# Designing a minibinder for an archaeal lipoate–protein ligase

The target was a lipoate–protein ligase from Archaea, or possibly one domain of it.

Target sequence: MRTITHVYKPKDGKMIRVILALDNGKISKVVFAGDFFIDPPEKIKELENTLNGKGIEEALHLIETLLGEKVNLIGCSIEDFKKALHEAYTKSRA

Starting binder sequence: MSNKEILKKFEQKVEEFLELMRQGKKEEAEKIAEEIYKDRPRVEKILREEYPEFYEGSGSFSSDNDLYGAVRYILQ

In silico complex, binder last:
């Protein structure tokens, strides 16, 4: 099982680092690190845990769902998270 | 103290910092932030030696929050 690290810097946002491991094309472990702030702070752990076992299409949808309500996201957007994960996923397949 | 215990302590300090900031306790948060800063070189040494893959494409972590994420990944 290979862990990859991908850094995504949105043009007008804070850097997001995705640390990702796949198992049979599905997420086995993921963390979103970087310079953004999320309130409540535990939301990032909830997202990371929820993405376990998911394929990329479902994972991108879950990002919208879980970050789209009752979350204050500072320094980056939901779209930034989706792009960061998608790029990391693409990198892990290469 | 083992490397895993050092990482866990760092993780706990960052989480304490975040909670203090959420509560508006800026002076207490700044005190913890100073402790986090002092602990950072040892945490980075552990990551460079045991998890060099986290430095692929980048020579460093950009902030304590960035490093915190890597530590969370290891401890999961």
């Amino acid at each position: 099982m290979r862990t990859i690290t991908h850094v995504y810097k949105p043009k007008d946002g804070k850097m997001i680092r995705v640390i990702l491991a796949l198992d049979n094309g599905k997420i086995s472990k993921v963390v979103f690190a970087g310079d953004f702030f999320i309130d409540p702070p535990e939301k990032i752990k909830e997202l990371e845990n929820t993405l376990n076992g998911k394929g990329i299409e479902e994972a991108l949808h879950l990002i919208e769902t879980l970050l789209g309500e009752k979350v204050n996201l500072i320094g980056c957007s939901i779209e930034d998270f989706k792009k960061a994960l998608h790029e990391a996923y693409t990198k892990s397949r290469a | 103290m083992s490397n895993k215990e050092i990482l866990k302590k760092f993780e706990q300090k960052v989480e304490e910092f975040l909670e203090l900031m959420r509560q508006g306790k800026k002076e207490e948060a700044e005190k913890i932030a100073e402790e986090i800063y002092k602990d950072r070189p040892r945490v980075e040494k552990i990551l460079r030696e045991e998890y060099p893959e986290f430095y692929e494409g980048s020579g460093s972590f950009s902030s304590d929050n960035d490093l915190y994420g890597a530590v969370r990944y290891i401890l999961q």

All structures and outcomes here came from a structural model, so they are plausible predictions that no experiment has verified.

## Leu18 to Val, Arg22 to Lys and Asp66 to Tyr

Predicted affinity fell sharply with these three substitutions, and the model could not place the binder reliably. In the starting design, Leu18 and Arg22 of the first helix had rested against the target's Pro41, with Arg22 also forming salt bridges to its Asp39 and Glu42. Asp66, in the fourth helix, had paired with the target's Arg17. The loss could not be assigned to any one change.

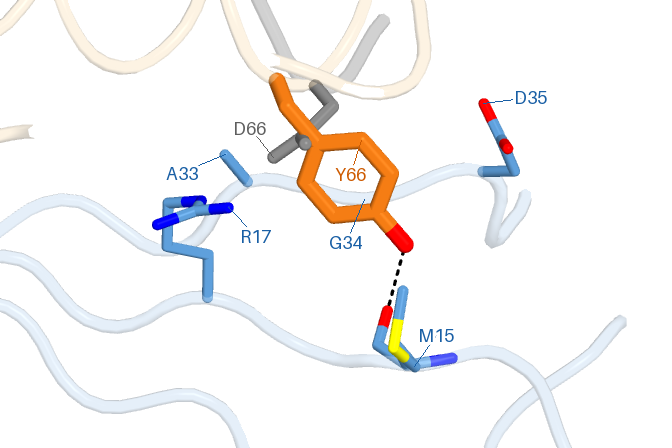
Asp66 to Tyr near the target's Arg17, Gly34 and Asp35, with the old side chain in gray, the new one in orange and target residues in blue. These views use one predicted model apiece and draw its polar contacts as dashes; a bond that most other predictions lack is treated as absent in the text.

## Tyr73 to Trp

This variant was predicted to bind better and became the baseline. Tyr73, in the fourth helix, had hydrogen-bonded to the target's Thr3 and lain across its Ile19, Lys29, Val30 and Val31. Tryptophan gave up the Thr3 hydrogen bond but kept the packing and extended it to Leu20 and Ala21. Covering more of these largely nonpolar strands probably outweighed the lost bond. Elsewhere, the binder's Ser63 gained a hydrogen bond to the backbone of target Gly34.

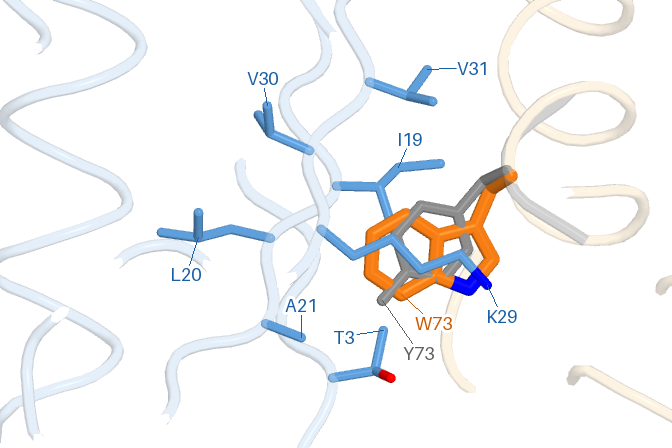
Tyr73 to Trp beside the target's Thr3, Ile19 to Ala21 and Lys29 to Val31.

## Phe54 to Tyr

Adding a hydroxyl to this ring in the third helix was computed to be strongly unfavorable. Tyrosine still touched the target's Ile19, but backbone hydrogen bonds from binder positions 54 and 60 to the target's Arg17 disappeared. New contacts with target Thr5 and Lys91 did not compensate. The longer, more polar side chain may have shifted the adjoining loop.

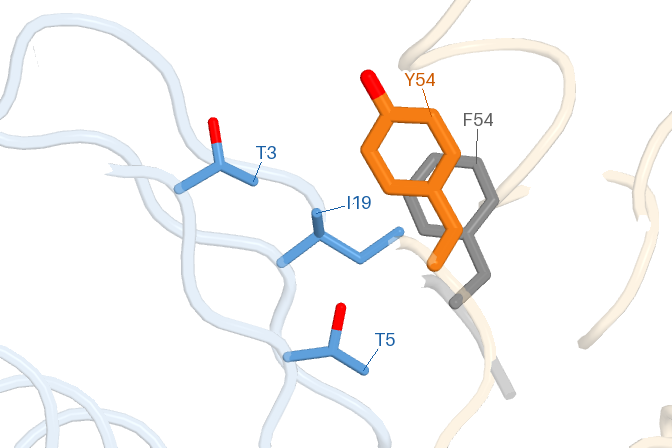
Phe54 to Tyr with the target's Thr3, Thr5 and Ile19.

## Glu11 to Asp, Ser62 to Phe and Asp66 to Ser

Together, these substitutions were predicted to bind far worse, leaving no trustworthy model of the complex. Glu11 had only grazed the target's Lys45, whereas Ser62 had hydrogen-bonded to its Asp35 and Asp66 had engaged its Arg17 and Gly34. Removing a hydroxyl and a charge from the same polar patch was a plausible cause, though their effects were not separated.

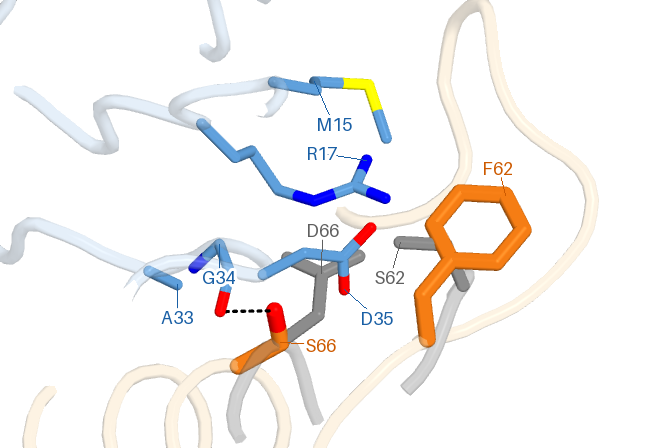
Asp66 to Ser and Ser62 to Phe near the target's Arg17, Gly34 and Asp35.

## Trp73 to Phe

The smaller ring brought a large fall in predicted affinity. Phenylalanine no longer reached the target's Leu20 and Ala21, and binder residues 63 and 66 each lost a hydrogen bond to its Gly34. Arg22 also lost its salt bridge to target Glu42. With neither tryptophan's breadth nor tyrosine's hydroxyl, phenylalanine seemed to anchor the helix poorly.

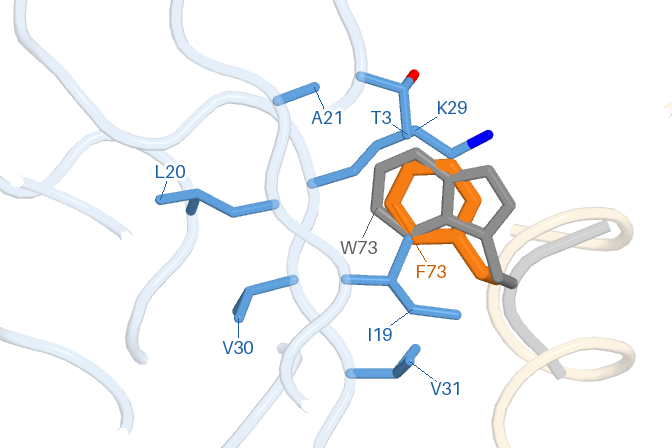
Trp73 to Phe against the target's Ile19 to Ala21 and Lys29 to Val31.

## Gly69 to Val

Valine was computed to be highly unfavorable, and no convincing bound arrangement emerged. Gly69 had faced the target's Val31 and Ala33 from the fourth helix, making only faint contact. Such a position can look like a gap to fill, but the lack of a side chain probably let the helix lie close to the target's strand.

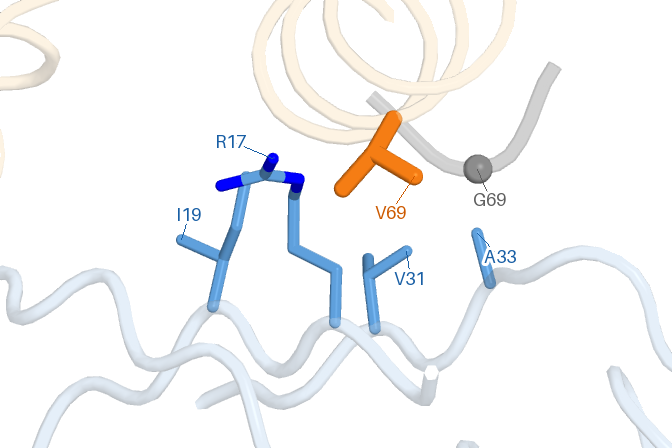
Gly69 to Val facing the target's Arg17, Ile19, Val31 and Ala33.

## Asp66 to Gln

Predicted affinity fell steeply. Aspartate had made a salt bridge to the target's Arg17 and hydrogen bonds to the backbone of its Gly34. Neutral glutamine offered a hydrogen bond to Arg17 and some packing on Ala33 and Gly34. The binder's Ser62, Ser63 and Asn65 also lost hydrogen bonds, suggesting that the short acid had organized a whole network.

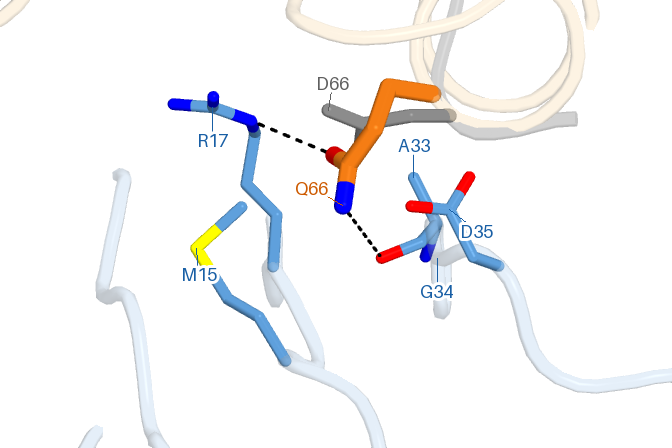
Asp66 to Gln among the target's Arg17, Ala33, Gly34 and Asp35.

## Arg22 to His

With histidine in the first helix, predicted affinity rose, and the substitution was kept. In the baseline, Arg22 had held only a salt bridge to the target's Glu42. Histidine instead hydrogen-bonded to its Asp39 and nestled against Asp39, Pro40 and Pro41. A compact polar ring may have suited these prolines better than a long, flexible side chain.

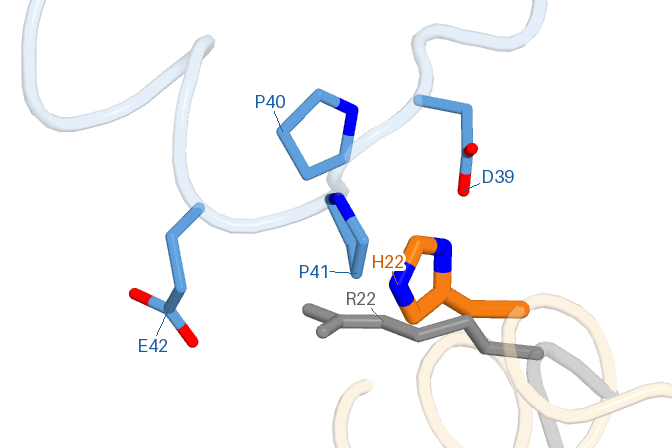
Arg22 to His beside the target's Asp39, Pro40, Pro41 and Glu42.

## Asp66 to Glu

This variant was predicted to bind worse, despite retaining the charge. Glutamate touched the target's Gly34 but lost the hydrogen bonds to it and the salt bridge to Arg17. The binder's Ser62 and Asn65 lost hydrogen bonds too. The penalty was milder than with glutamine, so charge may have helped, but the network apparently needed aspartate's shorter reach.

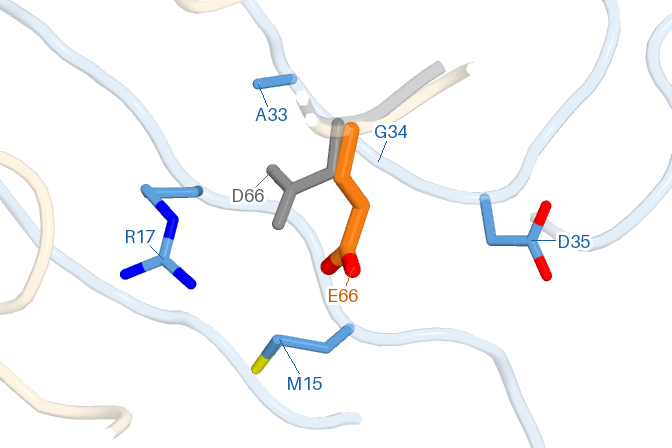
Asp66 to Glu near the target's Arg17, Gly34 and Asp35.

## Glu19 to Gln, Phe54 to Leu and Gly57 to Ala

The combination was computed to be favorable, and all three substitutions entered the baseline. The binder's Glu19 had hardly touched the target's Pro41, while glutamine hydrogen-bonded to its Glu42. Leu54 preserved the packing on the target's Ile19. In the following loop, Gly57 had made no lasting contact, but alanine met the target's Thr5, His6 and Val7. Either the new packing or the removal of an acid near Glu42 could have helped, and no single change could be credited.

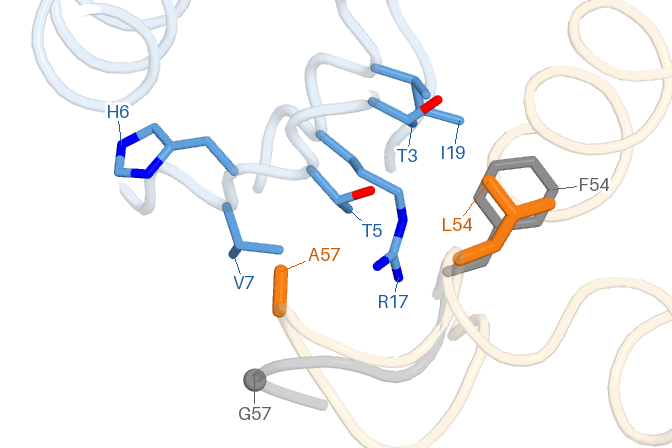
Phe54 to Leu and Gly57 to Ala alongside the target's Thr5, His6, Val7 and Ile19.

## Glu11 to Trp

Tryptophan here was predicted to bind much worse. By this stage, Glu11 in the first helix formed a salt bridge with the target's Lys45. The indole lay against that lysine but could not balance its charge, which probably explained part of the loss. A new hydrogen bond from the binder's Gln76 to the backbone of target Val30 did not make up for it.

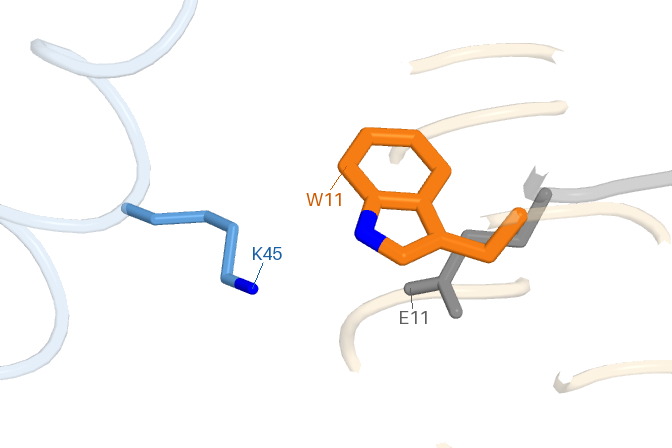
Glu11 to Trp next to the target's Lys45.

## Ser63 to Glu

Predicted affinity fell with this loop substitution. Serine had hydrogen-bonded to the target's Asp35 and the backbone of its Gly34. Glutamate lost both bonds and put a negative charge beside Asp35, where repulsion was likely. Farther away, the binder's Glu11 lost its salt bridge and Ala57 lost some of its packing.

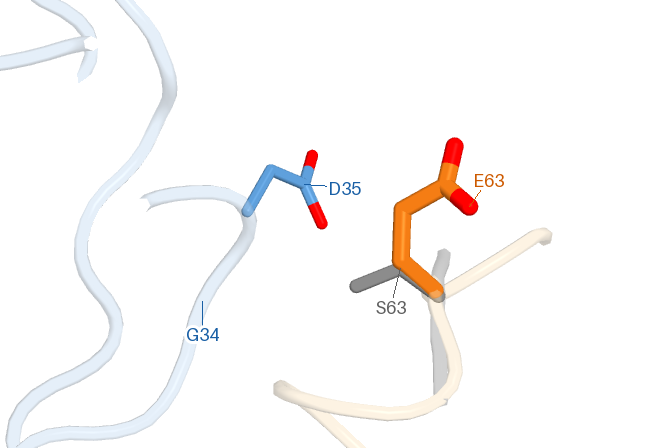
Ser63 to Glu beside the target's Gly34 and Asp35.

## Phe61 to Arg

The model rated this loop change as strongly unfavorable. Phe61 had packed against the target's Arg17, as aromatic rings often do with arginine. The new arginine found no stable partner, perhaps because the like charges repelled. The loop also lost the backbone hydrogen bond from Ser60 to Arg17 and the contacts from Ala57 to target His6 and Val7.

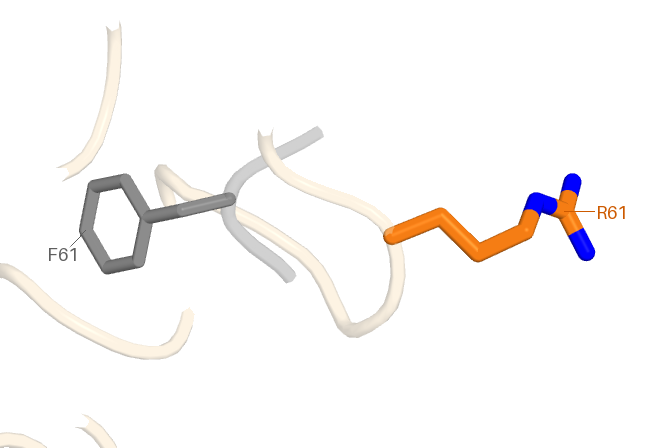
Phe61 to Arg, with the old binder overlaid on the new pose and no target residue near enough to draw.

## Gln19 to Met

Predicted affinity was essentially unchanged, and the baseline kept glutamine. Methionine lost the hydrogen bond to the target's Glu42 and only brushed its Pro41. That bond therefore seemed to be worth little, as is common where water competes for polar groups.

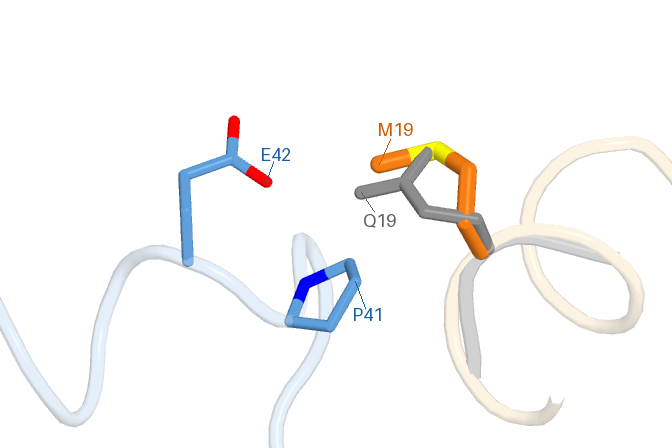
Gln19 to Met near the target's Pro41 and Glu42.

## Glu11 to Asp

Tested alone, this shortening was predicted to bind worse. Aspartate kept the charge but scarcely reached the target's Lys45, and the salt bridge was lost. Together with the tryptophan variant, this suggested that position 11 needed both an acid and enough length to deliver it.

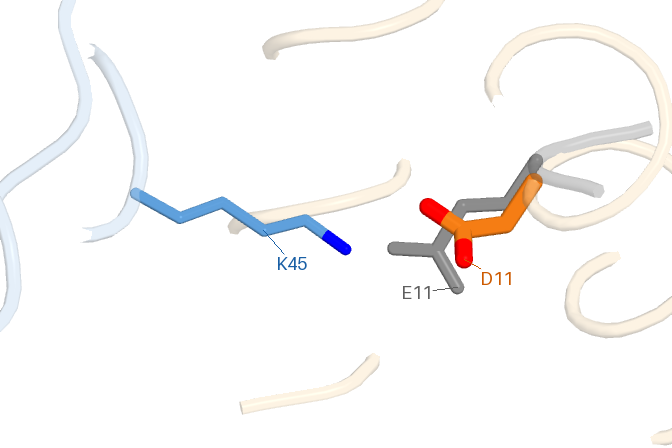
Glu11 to Asp with the target's Lys45.

## Leu18 to Tyr

Tyrosine at this first-helix position was computed to be unfavorable. It packed against the target's Phe37 and Pro41, just as leucine had, so the contacts did not explain the result. The bulkier, more polar side chain may simply have fitted less well.

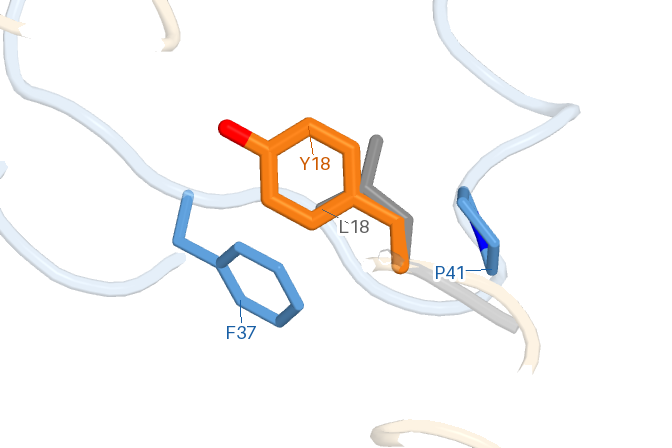
Leu18 to Tyr against the target's Phe37 and Pro41.

## Ser60 to Ile

Predicted affinity fell with isoleucine. This loop residue bonded to the target's Arg17 through its backbone, both before and after, so the contacts gave no clear reason. A larger nonpolar group with nothing to pack against may have been a liability.

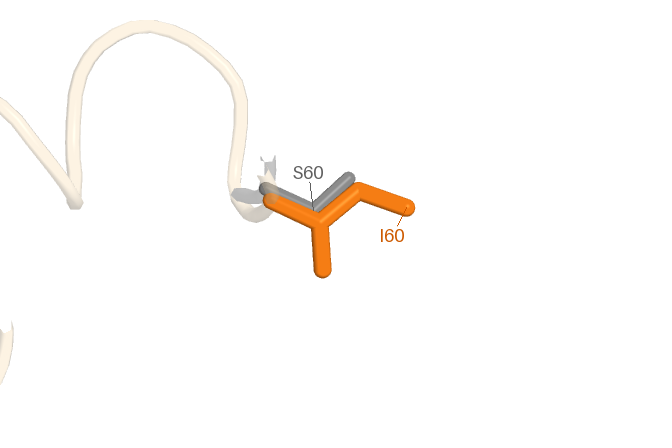
Ser60 to Ile, with no target residue close enough to show.

## Ser60 to Thr

Threonine was predicted to bind about as well as serine, which stayed in the baseline. The backbone hydrogen bond to the target's Arg17 survived, although the binder's Ser58 lost its own bond to that residue. Since threonine branches as isoleucine does, size or polarity seemed to matter more here than branching.

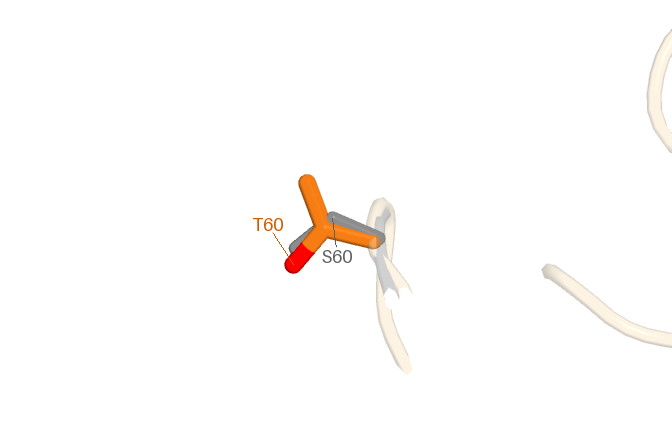
Ser60 to Thr, with no target residue within drawing range.

## The final design

The best design carried Glu19 to Gln, Arg22 to His, Phe54 to Leu, Gly57 to Ala and Tyr73 to Trp. It was predicted to bind far better than the starting binder, and its interface was modelled with confidence.

Final binder sequence: MSNKEILKKFEQKVEEFLQLMHQGKKEEAEKIAEEIYKDRPRVEKILREEYPELYEASGSFSSDNDLYGAVRWILQ

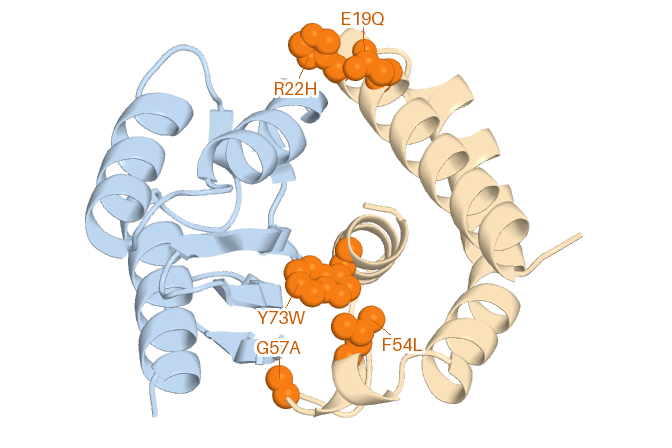
The final complex, with the target in pale blue, the binder in pale orange and the side chains that differ from the start as orange spheres.

## What this target wants from a binder

On the target's strands, the predictions favored a broad aromatic at binder position 73, with tryptophan ahead of tyrosine and phenylalanine well behind tryptophan. Glycine at 69 appeared to leave room for close approach. Leu54 and Ala57 were favored as part of a group, whereas tyrosine at 54 was costly. Arg72, never varied, packed on the target's Val31, Ile44 and Lys45 and paired with its Glu48.

Around the target's Arg17, Gly34 and Asp35, the predictions favored precise polar chemistry: aspartate at binder position 66, supported by hydrogen bonds from Ser62, Ser63 and Asn65. They also favored phenylalanine at 61 and a small hydroxyl side chain at 60. Longer residues at 66, an acid at 63 and arginine at 61 were changes to avoid.

Along the binder's first helix, the predictions favored histidine at 22 against the target's Asp39 and neighboring prolines, leucine over tyrosine at 18, and glutamate at 11, long enough to join Glu15 in pairing with the target's Lys45. Position 19 accepted glutamine or methionine about equally.